Interviewer: The target is a killer toxin Kp4 domain-containing protein from Dikarya, possibly just one domain of it: MKASLILPTALTLFITTTITTSSALGINCRGSLFCAFGSVGSLSELQQKANNLHDDALFAEGQHIVCHYDDGSNPGLCAFTQNTNGQPINGRRTKELLAGLAAHGCNRCGSNPFQNNDVSQGQLTVNYVAVKG

The starting design is an 83-residue minibinder: DELEKRQAAVAKEIQKGYPDQDDEEAIDAYMKKMAKKYGKDGGLLFYDYVMERYGPFLTEDNLKELRKIMSYFLTEEELDELQ

This is the structural model for those sequences.
């Protein structure tokens, strides 16, 4: 009997799982196209606002720590953290990481890892954000 | 000039309502709305505005994002004709 023919060799078509890892693992100046628009502001403007942060203030992962908005309720740039495994960041560290982005040469958007030059271990990100999107 | 005013008006509206970068469903819905409102001509006004004002400052990732945005207004063949 030919019941053995249920094994379509085609199933060995192998799901070649293309594991596409994020490549930008270290400090970078990546971000939205709209980071280029002058109306969203600049990293230096965020740093100026960040100077008002209390060093011991705590910010949750994903919380918009400081923002620049063009005309009130419009889109802008915000600083926030990602990949922190729930760990908050304080105001002192925020200021240090923003300065690190500027020293790296970023003008508007970018991400600065907390450690090991590896964004997957926690990062401060500056990027375009929609207004109450 | 009138052309510059039209370019800026289209570009300002598209940018102003653009969703957060990682919200692909919202981006798709928004760009379909913008494509319906402005058509191919409006898409080209947006493209010209971006390239004229920000072209020297766009990263490779920005250019990929720009091409994706333009795909809502243009056919694949028309996209290939852009610089």
């Amino acid at each position: 009997m030919k019941a053995s023919l249920i094994l379509p060799t085609a199933l060995t078509l192998f799901i070649t799982t293309t594991i596409t890892t994020s490549s930008a693992l270290g400090i970078n100046c990546r971000g939205s196209l709209f980071c280029a628009f002058g109306s969203v502001g600049s990293l230096s403007e965020l740093q100026q606002k960040a100077n008002n942060l209390h060093d011991d203030a705590l910010f949750a992962e994903g919380q918009h720590i400081v923002c620049h908005y063009d005309d009130g309720s419009n889109p802008g740039l915000c600083a926030f953290t990602q990949n922190t495994n729930g760990q908050p960041i304080n105001g002192r560290r925020t200021k240090e990481l923003l300065a690190g982005l500027a020293a790296h040469g970023c003008n508007r958007c970018g991400s600065n890892p907390f450690q090991n030059n590896d964004v997957s271990q926690g990062q401060l990100t500056v990027n375009y954000v929609a207004v109450k999107g | 000039d009138e052309l510059e005013k039209r370019q800026a008006a289209v570009a300002k509206e598209i940018q102003k309502g653009y969703p957060d970068q990682d919200d692909e469903e919202a981006i798709d819905a928004y760009m379909k709305k913008m494509a319906k409102k402005y058509g191919k001509d409006g898409g080209l006004l947006f493209y010209d505005y971006v390239m004229e004002r920000y072209g020297p400052f766009l990263t490779e990732d920005n250019l990929k994002e720009l091409r994706k945005i333009m795909s809502y207004f243009l056919t694949e063949e028309e996209l290939d004709e852009l610089q």

Where do they meet?

Designer: The site centres on a greasy, largely helical stretch of the target containing Leu33, Phe34, Ala36 and Phe37. Beside it lie the Gly31–Ser32 loop and a strand carrying Asn127 and Tyr128. Every structure and binding verdict here comes from computation, not experiment.

Interviewer: What does the binder substitution N62Q do to affinity?

Designer: Predicted affinity increases. In helix 4, Gln62 keeps asparagine's packing on target Leu33 and its hydrogen bond to the Ser32 backbone, but drops the one to Gly31. Binder Gln21 gains a bond to target Asn127, so the longer amide may let the binder settle better. This becomes the working design.

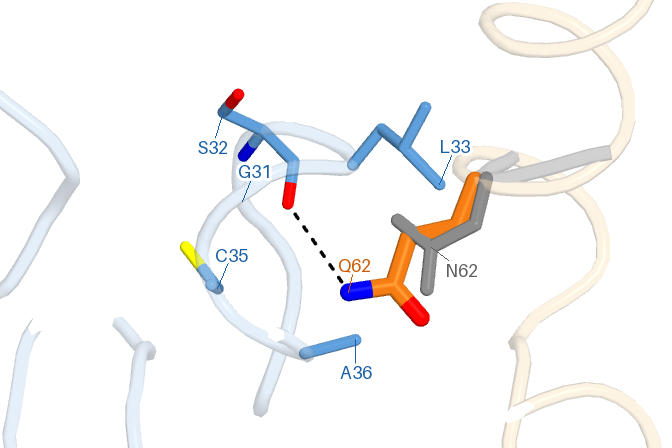
N62Q near target Gly31, Ser32 and Leu33, with old side chains gray, new ones orange and target residues blue. Dashes in these pictures mark polar contacts in a single prediction; a bond that most other predictions lack is treated as absent in the text.

Interviewer: Which way does L58T+E65N shift affinity?

Designer: Sharply downward, by prediction, with no reliable pose. In the working design, loop residue Leu58 and helix 4's Glu65 both rest against target Leu33, and Glu65 also bonds to its backbone. Shorter polar replacements may leave that leucine poorly covered.

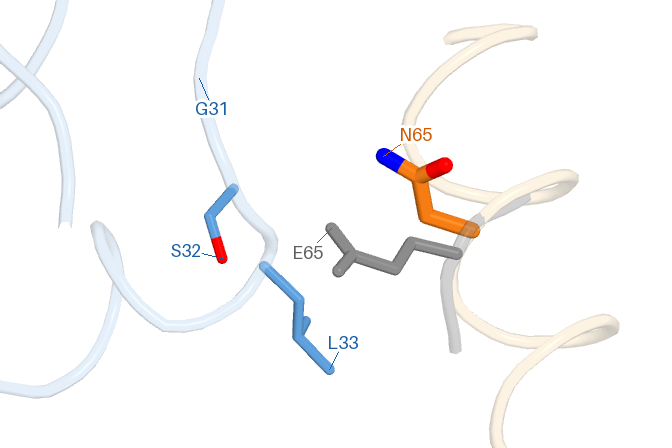
E65N overlaid on the earlier pose, near target Gly31, Ser32 and Leu33.

Interviewer: Is Q15R+V50I+K68E favourable for binding?

Designer: No, it is modelled as unfavourable. In helix 1, Arg15 keeps glutamine's contacts with target Phe34, Phe37 and Tyr128, reaches Val40 and forms a salt bridge with Asp70. Ile50 meets Phe37 as valine does, and position 68 stays out of contact. Binder Gln21 loses its bond to target Ser32, but no single substitution can be blamed.

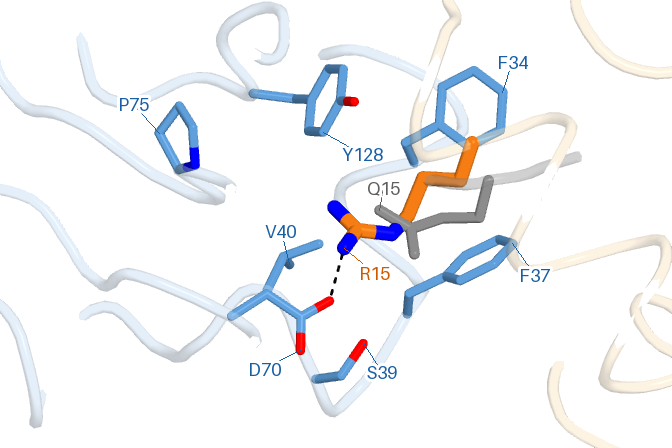
Q15R among target Phe34, Phe37, Val40, Asp70 and Tyr128.

Interviewer: Does L58M+E65L push affinity up or down?

Designer: Far down in the prediction, and the binder finds no dependable placement. Both replacements are hydrophobic, so greasiness alone seems insufficient around target Leu33. Leucine at 65 cannot make glutamate's side-chain hydrogen bond, though Met58 may share the blame.

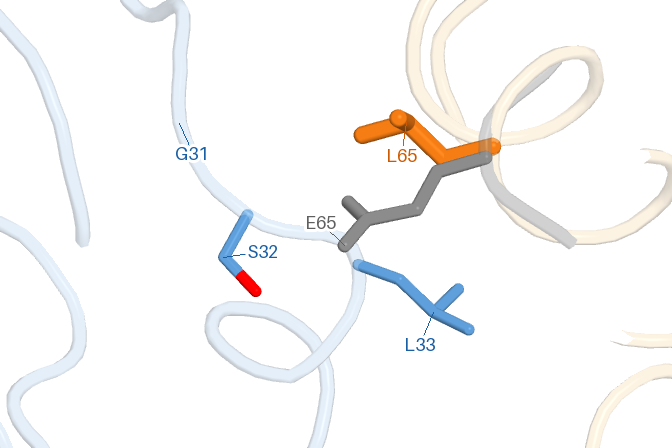
E65L overlaid on the earlier pose, beside target Gly31, Ser32 and Leu33.

Interviewer: Does Q15M+Y18M raise binding?

Designer: It doesn't; it lowers predicted binding. Met15 keeps glutamine's contacts and adds packing on target Tyr128. In the following loop, Met18 still meets Phe34 but loses tyrosine's packing and backbone bond with Tyr128. Binder Gln21 and Ile69 also let go of target Ser32 and Phe34, respectively.

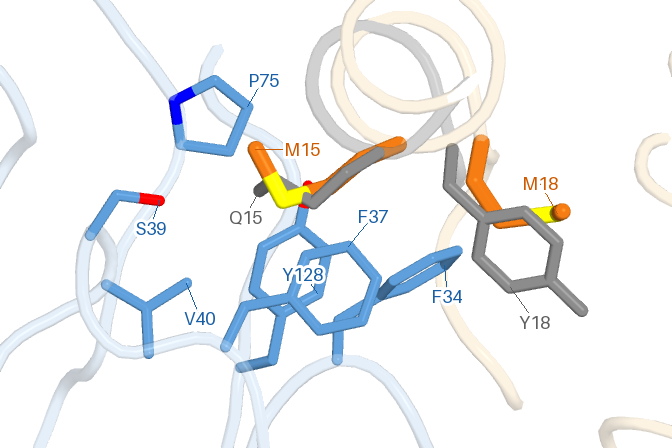
Q15M+Y18M beside target Phe34, Phe37 and Tyr128.

Interviewer: How does Y54F+L58V affect affinity?

Designer: Computed affinity decreases. In helix 3, Phe54 preserves tyrosine's packing on target Ala36 and Phe37, while the shorter Val58 only grazes Leu33. Binder Asp20 and Gln21 lose bonds to the target backbone. Thinner cover on Leu33 is a plausible cause, but the missing hydroxyl could matter too.

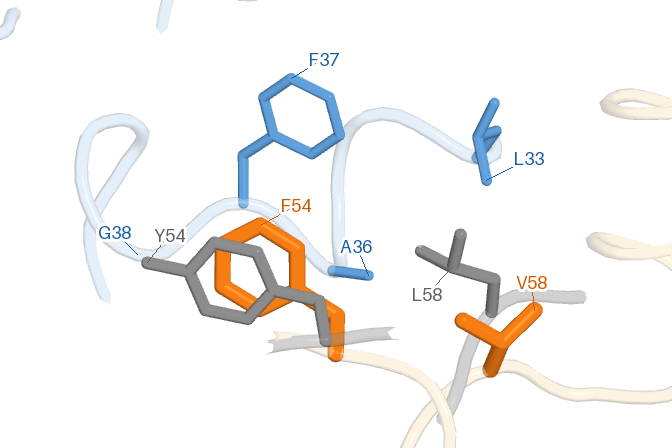
Y54F+L58V near target Leu33, Ala36, Phe37 and Gly38.

Interviewer: In which direction does F46Y move affinity?

Designer: Steeply downward, the prediction says. Phe46 in helix 3 sits against target Phe34, whereas tyrosine merely brushes it, Leu33 and Phe37. The only difference is a hydroxyl, which suggests this greasy spot has no room or partner for one.

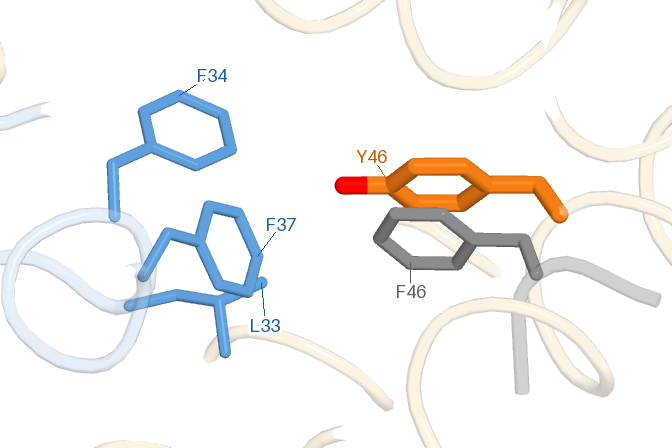
F46Y beside target Leu33, Phe34 and Phe37.

Interviewer: Is Q15M+Y18H a favourable change?

Designer: No, it is predicted to be strongly unfavourable. Met15 adds packing on target Pro75 and Tyr128, but His18 holds only Phe34, giving up Tyr128. Binder Gln21 and Ile69 again lose their contacts. A smaller, more polar ring seems a poor stand-in for tyrosine.

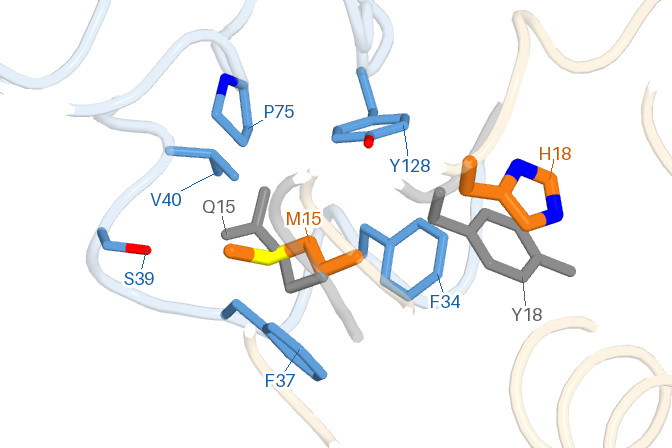
Q15M+Y18H near target Phe34, Phe37, Pro75 and Tyr128.

Interviewer: Up or down with A11E+I69L?

Designer: Down, by a large predicted margin. Ala11 in helix 1 skims target Phe37, while Glu11 makes no lasting contact. Ile69 in helix 4 leans on Phe34, while Leu69 just grazes Leu33. The pose shifts, and binder Tyr18, Asp20 and Gln21 lose hydrogen bonds. Either substitution could be unseating the binder.

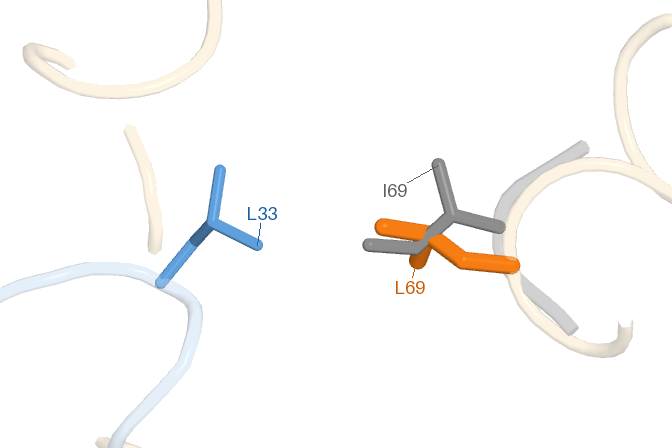
I69L beside target Leu33, with the old binder overlaid on the new pose.

Interviewer: Does Y18D+E65K strengthen binding?

Designer: It doesn't; modelled binding falls greatly, and no trustworthy pose emerges. Aspartate puts a charge where a ring meets target Phe34 and Tyr128. Lysine cannot accept hydrogen bonds as glutamate can near Leu33. Both look costly, but their effects can't be separated.

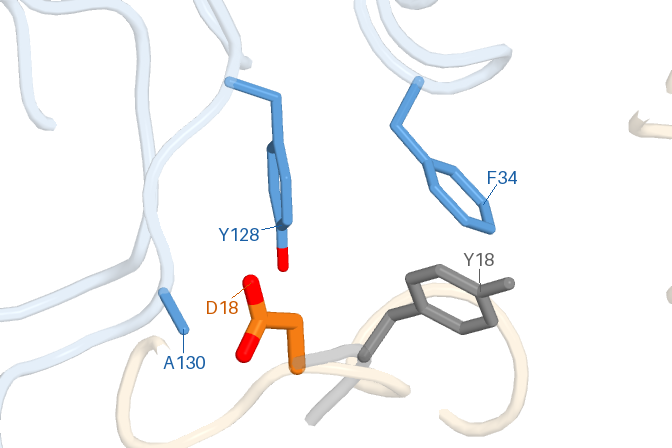
Y18D overlaid on the earlier pose, near target Phe34, Tyr128 and Ala130.

Interviewer: What effect does G17R+Q21H have?

Designer: Predicted affinity increases. At the end of helix 1, Arg17 lightly touches target Val131, where glycine has no steady contact. In the loop, His21 trades glutamine's bonds to Ser32 and Asn127 for packing on Phe80 and Asn127. Binder Gln15 gains a bond to target Ser39. A flat ring may suit this edge, though the credit is unresolved. This is now the working design.

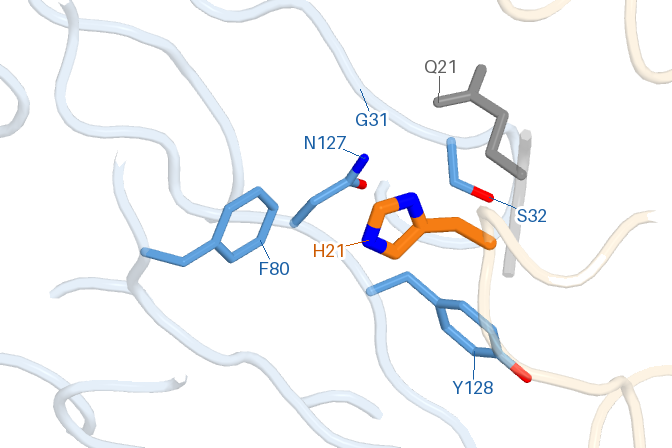
Q21H near target Ser32, Phe80 and Asn127.

Interviewer: Which way does L58F take affinity?

Designer: Downward; computed affinity likely drops. Phe58 keeps leucine's contact with target Leu33 and adds Ala36, and binder Asp20 and His21 gain contacts too. Those gains don't explain the decline; perhaps leucine's shape simply fits better.

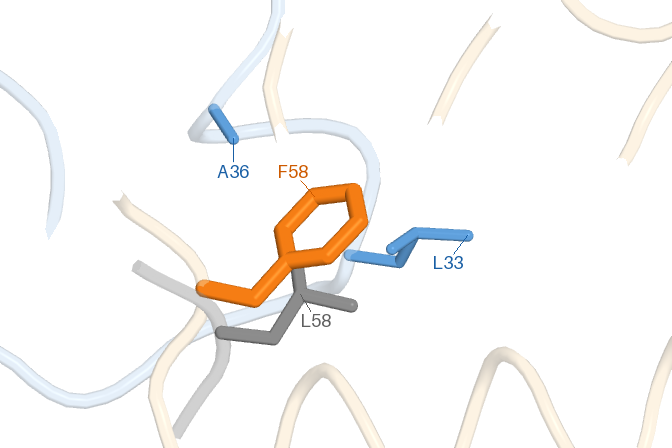
L58F against target Leu33 and Ala36.

Interviewer: Is L63F favourable?

Designer: It is predicted to be neutral. Neither side chain at this helix 4 position stays in contact with the target, so the working design keeps leucine.

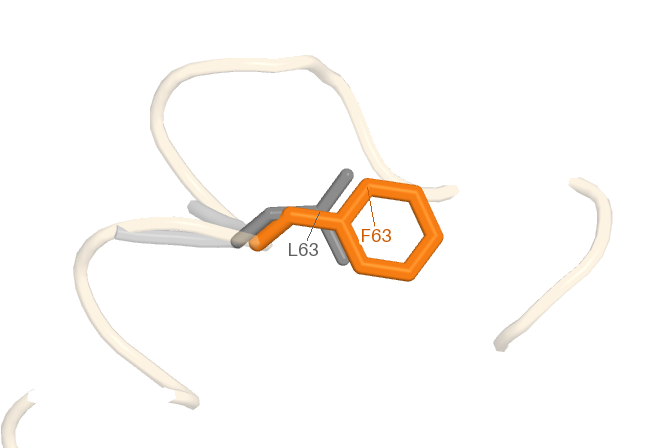
L63F, with no target residue close enough to draw.

Interviewer: Does Q15M+D22N+E65Q send affinity up or down?

Designer: Up, as modelled, and all three are carried forward. Met15 gives up glutamine's bond to target Ser39 but packs on Tyr128 and bonds to it through the backbone. Gln65 keeps its hold on Leu33 and swaps a bond to Ser32 for one to the Gly31 backbone, fitting an amide's ability to donate as well as accept. Position 22 stays out of contact. Binder Lys16 gains a backbone bond with target Val131, while Tyr18 leaves Tyr128 and Asp20 leaves Ala130. Met15 is evidently tolerated, which points to position 18 in its earlier pairings.

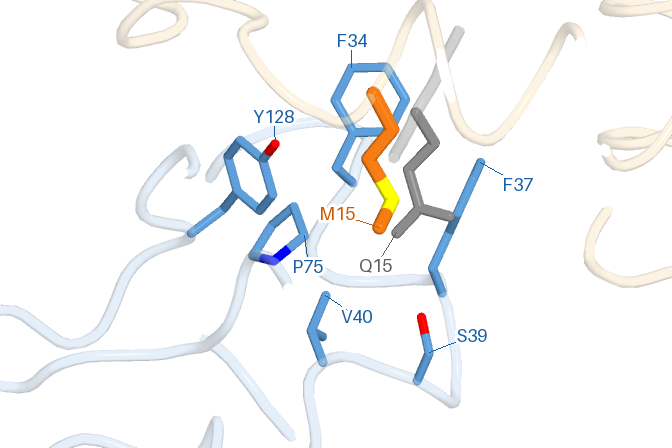
Q15M among target Phe34, Phe37, Ser39 and Tyr128.

Interviewer: Does I14W+T59D raise binding?

Designer: It does, in the prediction, and the working design takes both. Ile14 in helix 1 only brushes target Phe34, and neither Trp14 nor position 59, before or after, has a steady contact. Binder Phe46 gains packing on target Leu33, so the effect may be indirect; the contacts explain little.

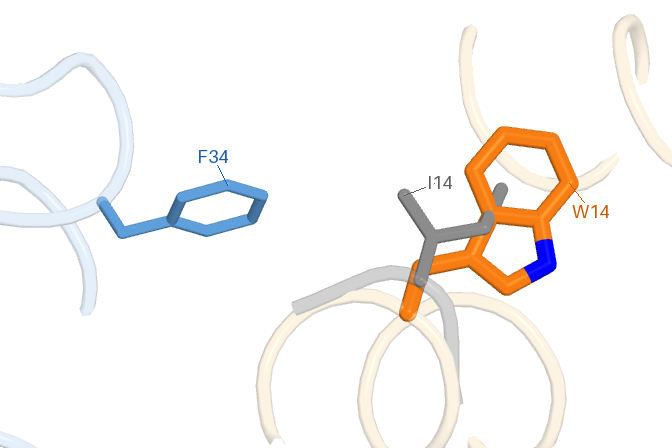
I14W near target Phe34.

Interviewer: What does Y18E+Y54W do to affinity?

Designer: Predicted affinity decreases drastically, leaving no credible pose. Glutamate replaces the ring on target Phe34 with a charge. Tryptophan is bulkier than Tyr54, which lies on Ala36 and Phe37, and lacks the hydroxyl available to bond with the Gly38 backbone. Either could be responsible.

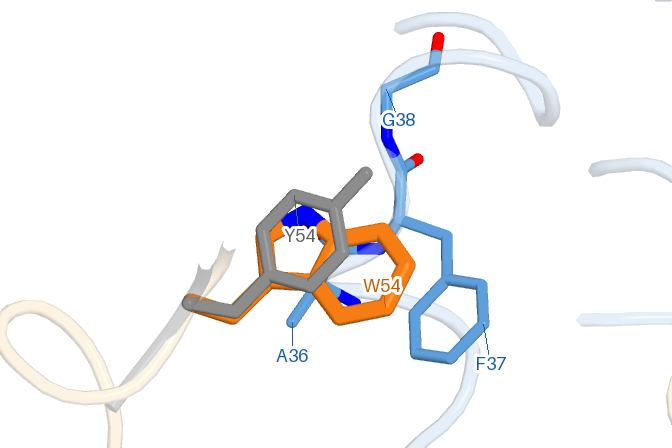
Y54W overlaid on the earlier pose, beside target Ala36, Phe37 and Gly38.

Interviewer: In which direction does Y18Q shift affinity?

Designer: A long way downward, by prediction. Gln18 still touches target Phe34, but binder Lys16 loses its grip on target Val131, and Arg17 its bond to the Lys132 backbone. Tyrosine's ring may therefore brace the neighbouring residues, consistent with every candidate that replaces it faring worse.

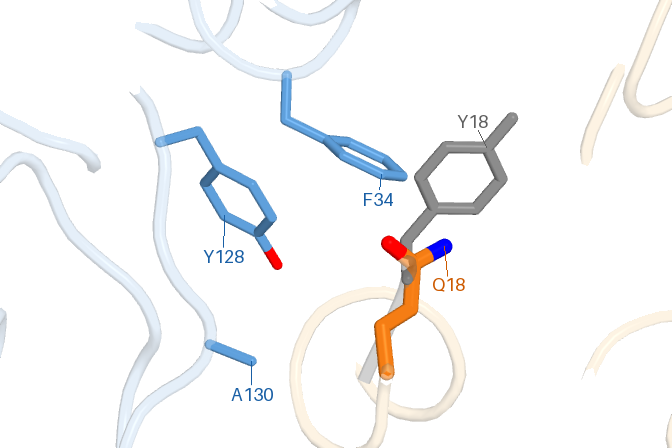
Y18Q near target Phe34, Tyr128 and Ala130.

Interviewer: Which design comes out best?

Designer: The one combining I14W+Q15M+G17R+Q21H+D22N+T59D+N62Q+E65Q, with a confidently modelled interface and far better predicted binding than the start: DELEKRQAAVAKEWMKRYPDHNDEEAIDAYMKKMAKKYGKDGGLLFYDYVMERYGPFLDEDQLKQLRKIMSYFLTEEELDELQ

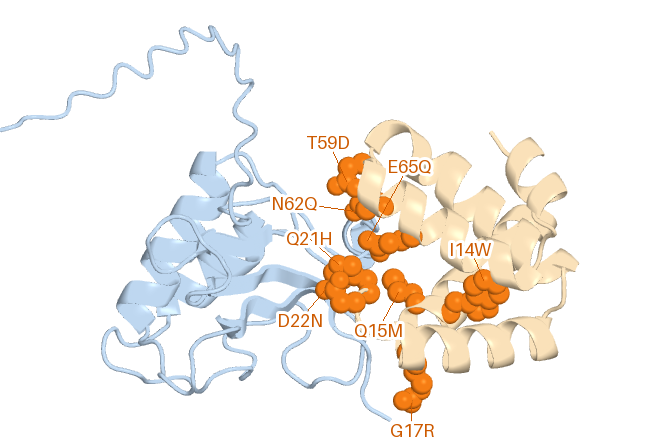
The final complex, with the target pale blue, the binder pale orange and side chains that differ from the start as orange spheres.

Interviewer: What does this target want from a binder?

Designer: The predictions favour a close-fitting hydrophobic cover with polar edges. Binder Met15, Tyr18 and Phe46 surround target Phe34, while Met15, Tyr49, Val50 and Tyr54 cover Phe37. Leu58 and Leu66 meet target Leu33, beside glutamines at 62 and 65 whose amides suit the backbone from Gly31 to Leu33. At the rim, binder Lys16, Arg17 and His21 hydrogen-bond to target Val131, Lys132 and Asn127, respectively.

The clearest things to avoid are losing tyrosine at 18, adding a hydroxyl at 46 and putting a bulky ring at 58. Changes at 54 and 69, and anything but glutamate or glutamine at 65, also fare poorly, though only alongside other substitutions. Extra contacts, even a salt bridge, do not by themselves mean stronger predicted binding.